Mutations in an antibody Fv against a Bacillaceae monooxygenase

The target was an antibiotic biosynthesis monooxygenase from Bacillaceae, with this sequence: MIITTFRIAVPEENAVGFEQKFSNRSKLVDQAPGFISFKLLKTKTTAGLEYILLTEWESREDHENWVRSRAHSKIHEAKTHNPLPGGITEVFEIICN

Its site combined helices, strands and loops, and faced an antibody Fv that started as: VH: EVQLQQSGPELVKPGASVKMSCKASGYDITSGAMHWVKQKPGQGLEWIGYIKPKVDTTKYNEKFKGKATLTSDKSSSTAYMELSSLTSEDSAVYYCARGSSLNYWGQGTLVTVSA VL: DIVMTQSPATLSVTPGDRVSLSCRASQSIIFFVHWYRQKSHESPRLLIKYASTLASGIPSRFSGSGSGSDFTLSINSVEPEDVGVYYCQNNLLGNPTFGSGTKLEIK

The predicted pose of the binder on its target:
């Protein structure tokens, strides 16, 4: 089991809209093979609001194949999706609980 | 080593219910979904559903909604499936299998529905 | 639901033969397909995951290929222990559907 994070800074004036998007987030990833759970985390920094999309996966392989399938879809679907620009994705192994 | 130990065979009458177990050892049951699969004698494999014990969520094949109920007990590392309103069509071997690629399988539980 | 169609239904071969088992999905599943072998009176065993990745402990004579809706399991030199029923499985969106299987027999 692994944890993936997507970290992104969001201006405070956009916070409510950003958070509401994740109340209605696409259920597609929730049905992905190997998906376990999702949390949206928020904190304030000296530079403003920062969010972490924290996702748990059964394996690194499941996460990698999900990402690969999304890249494949974008190539064939001609840019119908807008990614979240400026975000940083990281992958973590769980060392202890 | 990862092992899935299923409960023993069941001989039951039509209209009854049966509850079977799948005990996991060698891994944390909260680390992924537990799947259940039906195989009638001499026939293929049919996915029933899964349970994700960490978040206590289930998903069912529409064919088995109302027939199968999936639960788990994290403290005993055990997943359960209950089959209700049994008919001869429910006579099969039932497997539990772990992981998104079903890389670990239990030995199966034989259910025989006989009048 | 995505229907998985396997062919042939039965394949009779001689040890050492090179064989290919076909699996077709009713719509694109990208590469979300797994292959299993079930020997008589045993649980299924994972052979190939995500179309082409060999599962742990599986001999290198097994390989998988394909993408989209057409997939192939290949055995480059069949051995007597390979007798059994082979199932492909769609796993797009975490909702498995199995093919009807290909029975592999030794002549």

Numbering is sequential along each chain. On the target, the loop around Pro33 and the acidic Glu56, Glu58, Glu61 and Asp62 made up much of the site, along with helical residues such as Leu28, Gln31, Asn65 and Ser69. All structures and outcomes here were computed rather than measured, and may be mistaken. Each step was compared with the parent, the best design up to that point.

Step 1 combined heavy Ser31Lys with light Leu93Ile, and predicted affinity was far lower. The serine had only grazed target Met1, Ile36 and Glu58, while the leucine had rested against target Leu28 and Gln31. The variant could not be placed reliably, so its contacts offered no explanation.

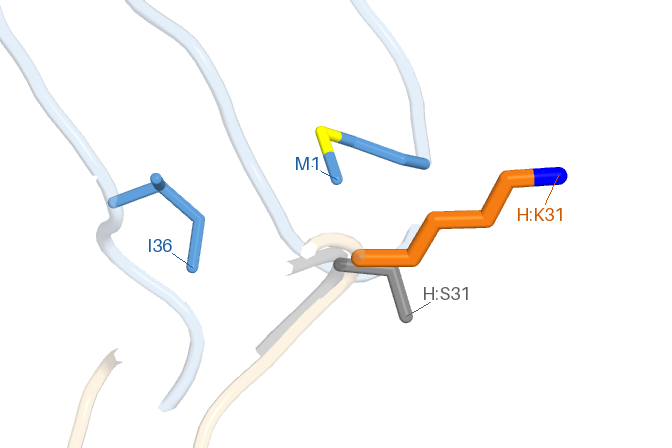
Heavy Ser31Lys near target Met1 and Ile36, with the old side chain in gray, the new one in orange and target residues in blue. Only one of the repeated predictions is pictured each time, with dashes for its possible hydrogen bonds; some don't hold up in repeat predictions, and the text doesn't count them.

In step 2, heavy Lys52Arg with light Leu93Ala ranked far lower. The lysine had hydrogen-bonded to the backbone of target Phe35. Arginine keeps the charge but changes the reach and geometry of the donor, and alanine removes most of the side chain that met target Leu28. Either could have mattered, but no dependable structure emerged.

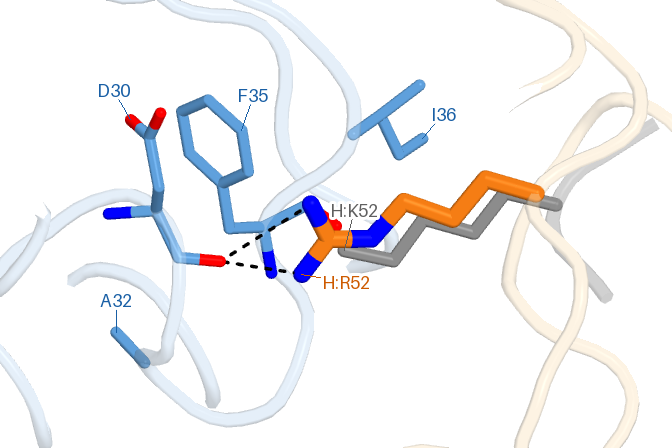
Heavy Lys52Arg beside target Asp30, Phe35 and Ile36.

Light Phe31Leu, in step 3, was predicted to be deleterious. The ring had lain across target Asn65, Arg68 and Ser69, whereas leucine only brushed Arg68. Light Phe32 also traded target Pro33 for Asn65, and light Lys49 lost its packing against target Glu61. The smaller, branched side chain probably covered this helix poorly.

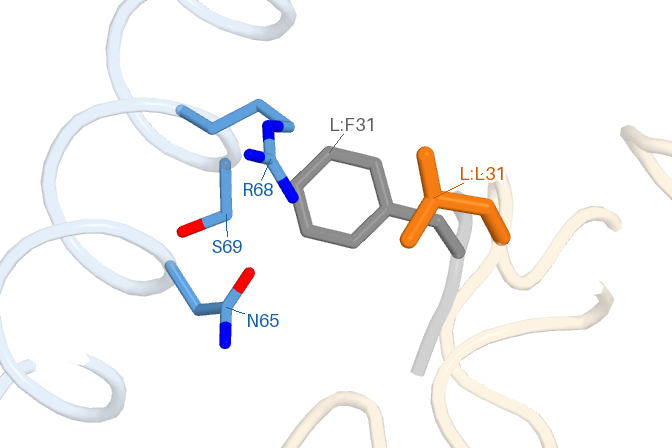
Light Phe31Leu with target Asn65, Arg68 and Ser69.

Step 4 paired heavy Ser31Gly with heavy Ser100Ala, and the modelled interaction got weaker. Glycine kept the marginal contacts of heavy Ser31. Alanine stayed against target Pro33 and kept the backbone hydrogen bond to target Glu58, but lacked the hydroxyl that had bonded to target Asp62. That loss was a plausible cause, although the mutations were not separated and light Leu93 also lost its packing against target Leu28.

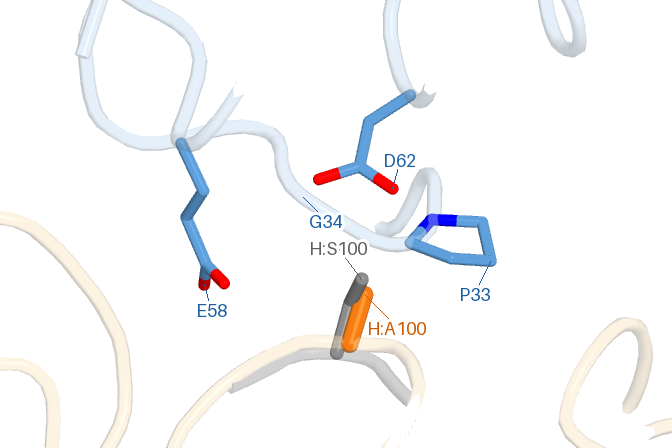
Heavy Ser100Ala among target Pro33, Gly34, Glu58 and Asp62.

Step 5 made light Leu93Ile alone, and it ranked lower. Leucine had reached target Leu28 and Gln31, but isoleucine held no lasting contact. Since the two are equal in size, branching close to the backbone seemed to be the problem. The drop was smaller than in step 1, suggesting that heavy Ser31Lys had added to the cost there.

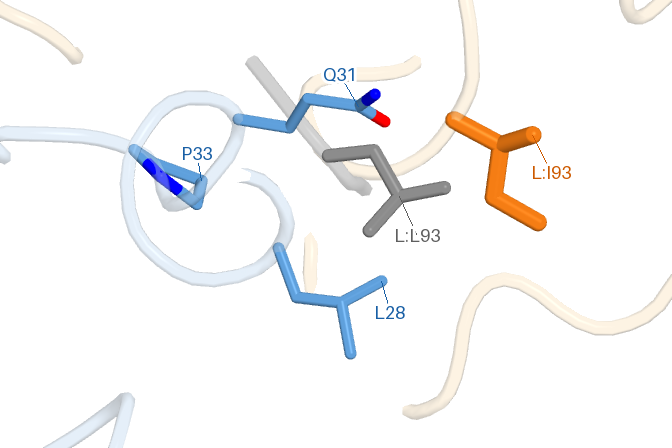
Light Leu93Ile near target Leu28, Gln31 and Pro33.

Heavy Ser100Pro and light Gly94Arg came together in step 6 and were predicted to be strongly deleterious. Both original residues had made hydrogen bonds through their backbones, the serine to target Glu58 and the glycine to target Gln31. Proline has no amide hydrogen, and arginine cannot easily adopt every conformation open to glycine. Either might have disturbed these bonds, though the resulting complex was too uncertain to show it.

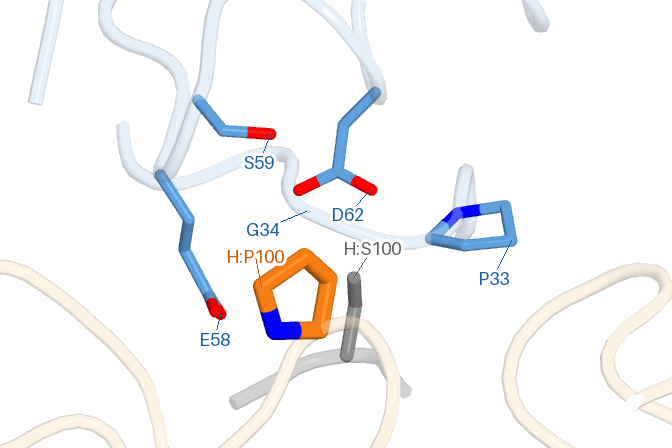
Heavy Ser100Pro laid onto the parent's pose, with target Pro33, Glu58 and Asp62.

With heavy Lys52Trp and light Phe32Leu in step 7, the modelled interaction became much weaker. A bulky ring replaced the flexible amine that had reached the backbone of target Phe35, and leucine replaced the ring that had covered target Pro33 and Ser69. No trustworthy arrangement was found, and the loss could not be assigned to either mutation.

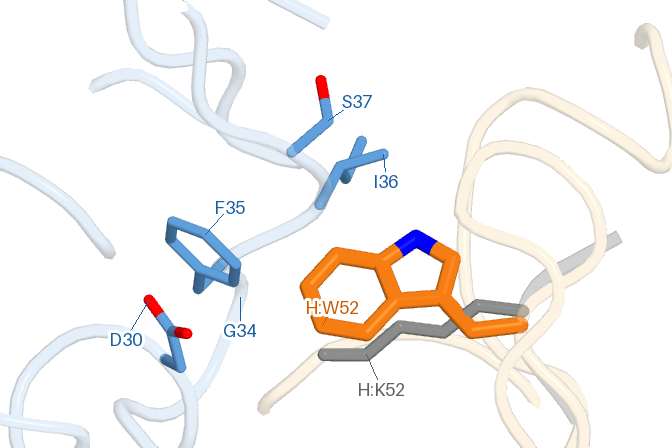
Heavy Lys52Trp overlaid on the parent's pose, near target Asp30, Phe35 and Ile36.

Step 8 introduced heavy Ser100Glu and light Ile30Gln, which ranked far below the parent. Glutamate would bring negative charge next to target Glu58 and Asp62, while glutamine replaced a hydrophobic side chain that had leaned on target His72. Repulsion was a reasonable suspect, but there was no reliable structure to check.

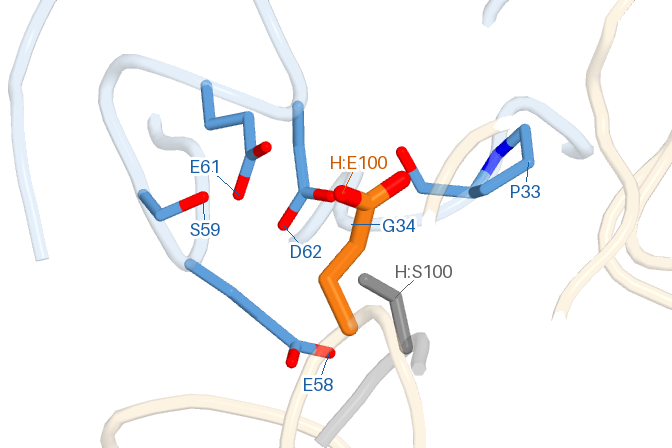
Heavy Ser100Glu placed in the parent's pose, beside target Glu58, Glu61 and Asp62.

Heavy Gly32Ala, in step 9, was predicted to be beneficial. Glycine had scarcely reached target Ile36 and Glu58, whereas alanine packed against Glu58. The methyl group probably filled a small gap and may also have steadied the CDR-H1 loop. Heavy Lys54 stopped packing against target Glu56, apparently at a tolerable cost. This variant replaced the starting design as the parent.

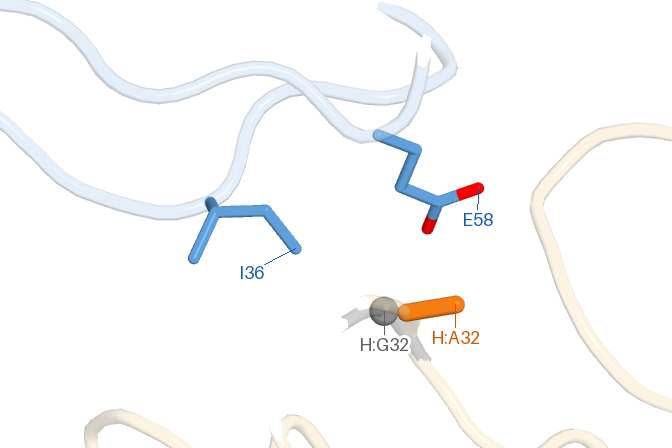
Heavy Gly32Ala with target Ile36 and Glu58.

Step 10 brought in light Phe32Tyr and light Pro96Val, and predicted affinity was higher. Tyrosine preserved the ring's packing against target Pro33 and Ser69 and added a hydrogen bond to Ser69. Neither proline nor valine at light position 96 had a persistent target contact. The new bond was the visible explanation, but an effect of valine on loop shape could not be excluded. Both mutations were carried forward.

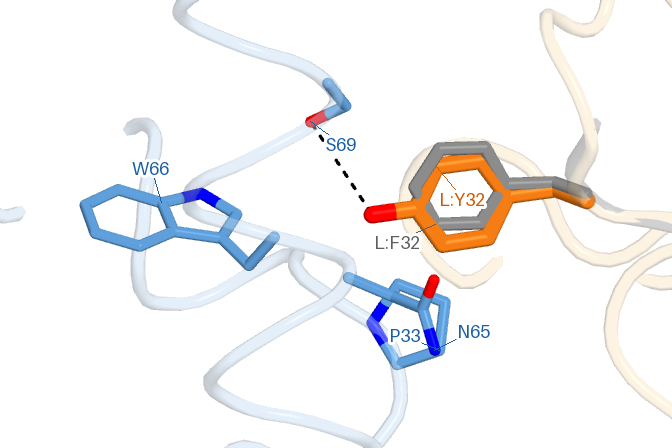
Light Phe32Tyr among target Pro33, Asn65, Trp66 and Ser69.

In step 11, light Tyr32Lys weakened the modelled interaction. Lysine only skimmed target Pro33 and Ser69, and the hydrogen bond to Ser69 disappeared. Light Ile30 picked up packing against target His72, which did not compensate. A flexible, charged chain appeared to be a poor substitute for a broad aromatic face against proline.

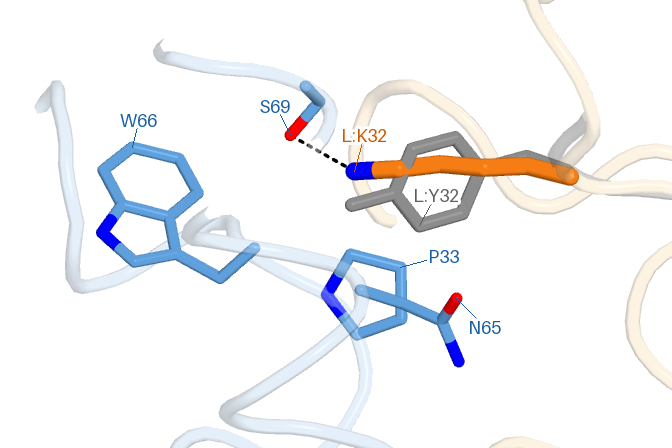
Light Tyr32Lys near target Pro33, Trp66 and Ser69.

Light Leu93Tyr, in step 12, was predicted to be neutral and was not kept. In this parent the leucine packed against target Leu28, and tyrosine did the same. The position seemed to have room for a larger side chain, but the ring and hydroxyl found no additional partner.

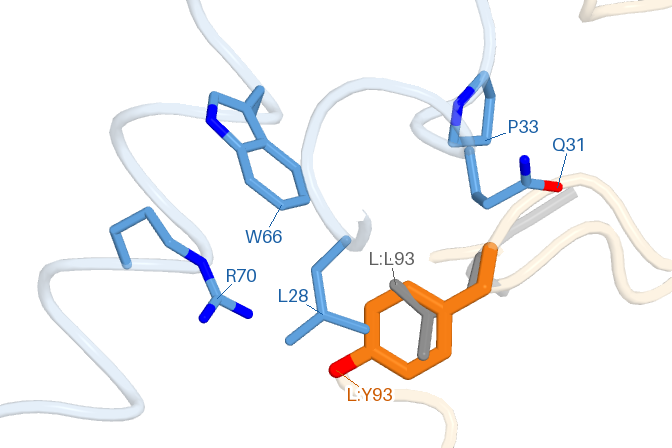
Light Leu93Tyr with target Leu28, Gln31, Trp66 and Arg70.

Step 13 made heavy Ala32Asp, which ranked lower. Aspartate still lay against target Glu58, as alanine had, but brought its own negative charge close to that carboxylate. Read alongside step 9, this suggested that a little nonpolar bulk helped here, while an acid paid for the same contact with repulsion.

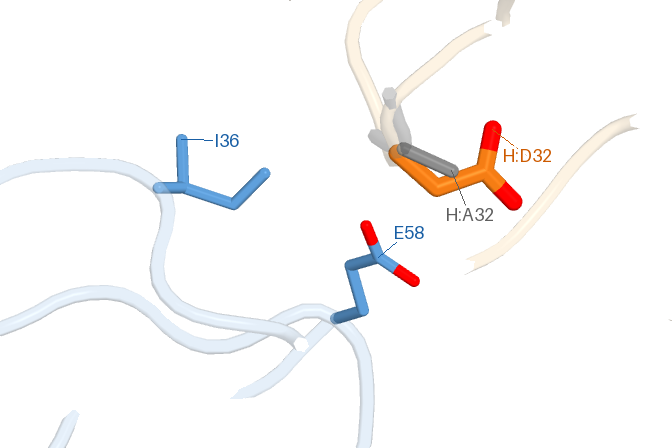
Heavy Ala32Asp beside target Ile36 and Glu58.

Heavy Ser100Val with light Lys49Thr lowered predicted affinity in step 14. Valine kept the backbone hydrogen bond to target Glu58 and extended its packing from target Pro33 to Gly34 and Glu58, but gave up the bond to target Asp62. Threonine exchanged the lysine's packing and salt bridge with target Glu61 for a hydrogen bond. The added packing apparently did not repay these losses, whose separate costs remained unknown.

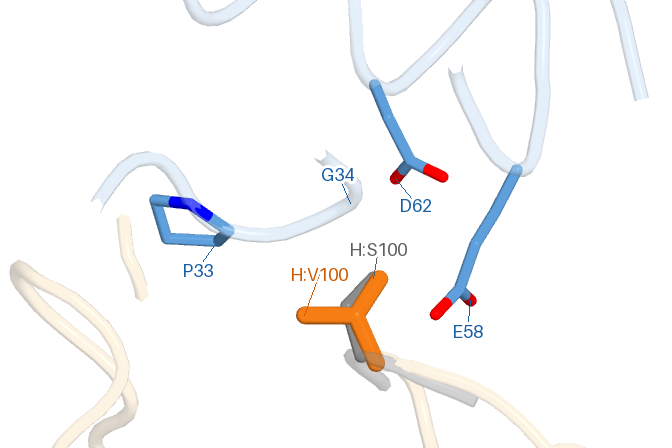
Heavy Ser100Val among target Pro33, Gly34, Glu58 and Asp62.

In step 15, heavy Ser100Arg alone was predicted to be severely deleterious. A positive charge might seem suited to target Glu58 and Asp62, the serine's polar partners, yet the variant had no convincing placement on the target. The likeliest reading was that arginine was too large for the space beside target Pro33.

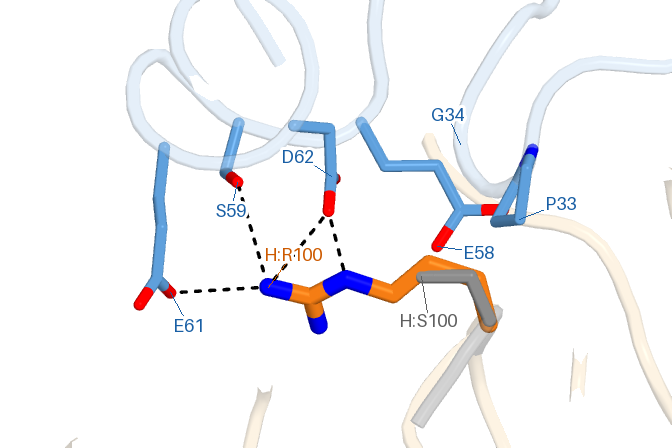
Heavy Ser100Arg superimposed on the parent's pose, with target Pro33, Glu58 and Asp62.

Step 16 made light Phe31Asn, and predicted affinity was about unchanged. Packing across target Asn65, Arg68 and Ser69 gave way to a hydrogen bond with Asn65. Light Tyr32 moved its hydrogen bond from target Ser69 to the backbone of target Trp66, and light Thr53 gained one to target Glu61. Polar contacts seemed to offset the missing ring, as leucine had not in the earlier parent. The mutation was not kept.

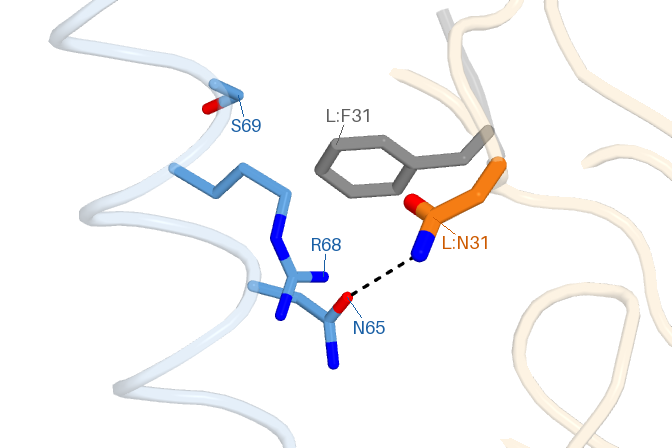
Light Phe31Asn with target Asn65, Arg68 and Ser69.

The best design was the one from step 10, carrying heavy Gly32Ala, light Phe32Tyr and light Pro96Val. It ranked far higher than the start, and its interface was predicted with moderate confidence. Its sequence was: VH: EVQLQQSGPELVKPGASVKMSCKASGYDITSAAMHWVKQKPGQGLEWIGYIKPKVDTTKYNEKFKGKATLTSDKSSSTAYMELSSLTSEDSAVYYCARGSSLNYWGQGTLVTVSA VL: DIVMTQSPATLSVTPGDRVSLSCRASQSIIFYVHWYRQKSHESPRLLIKYASTLASGIPSRFSGSGSGSDFTLSINSVEPEDVGVYYCQNNLLGNVTFGSGTKLEIK

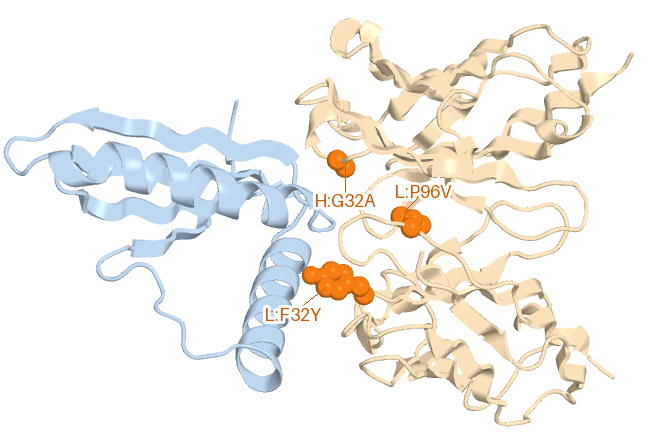
The final complex, with the target in pale blue, the binder in pale orange and side chains that differ from the start as orange spheres.

Overall, the predictions favored small heavy-chain residues against target Glu58 and Asp62. Heavy position 32 did best with alanine, and heavy position 100 with serine, whose hydroxyl reached Asp62. Every variant that replaced this serine ranked lower, although only arginine was tried alone. Lysines supplied the surrounding polar contacts: heavy Lys54 and light Lys49 formed salt bridges with target Glu56 and Glu61, while heavy Lys52 and Lys59 hydrogen-bonded to target Phe35 and Gln31, respectively. Their individual importance was not established, nor was that of light Tyr50 against target Glu61, Asp62 and Asn65.

On the light chain, the predictions favored an aromatic ring at position 32 against target Pro33 and Ser69, best as tyrosine accompanied by light Val96. Light position 31 accepted phenylalanine or asparagine, and light position 93 accepted leucine or tyrosine reaching target Leu28. They argued against acids near target Glu58, bulk at heavy position 100, leucine at light position 31, lysine at light position 32 and isoleucine at light position 93.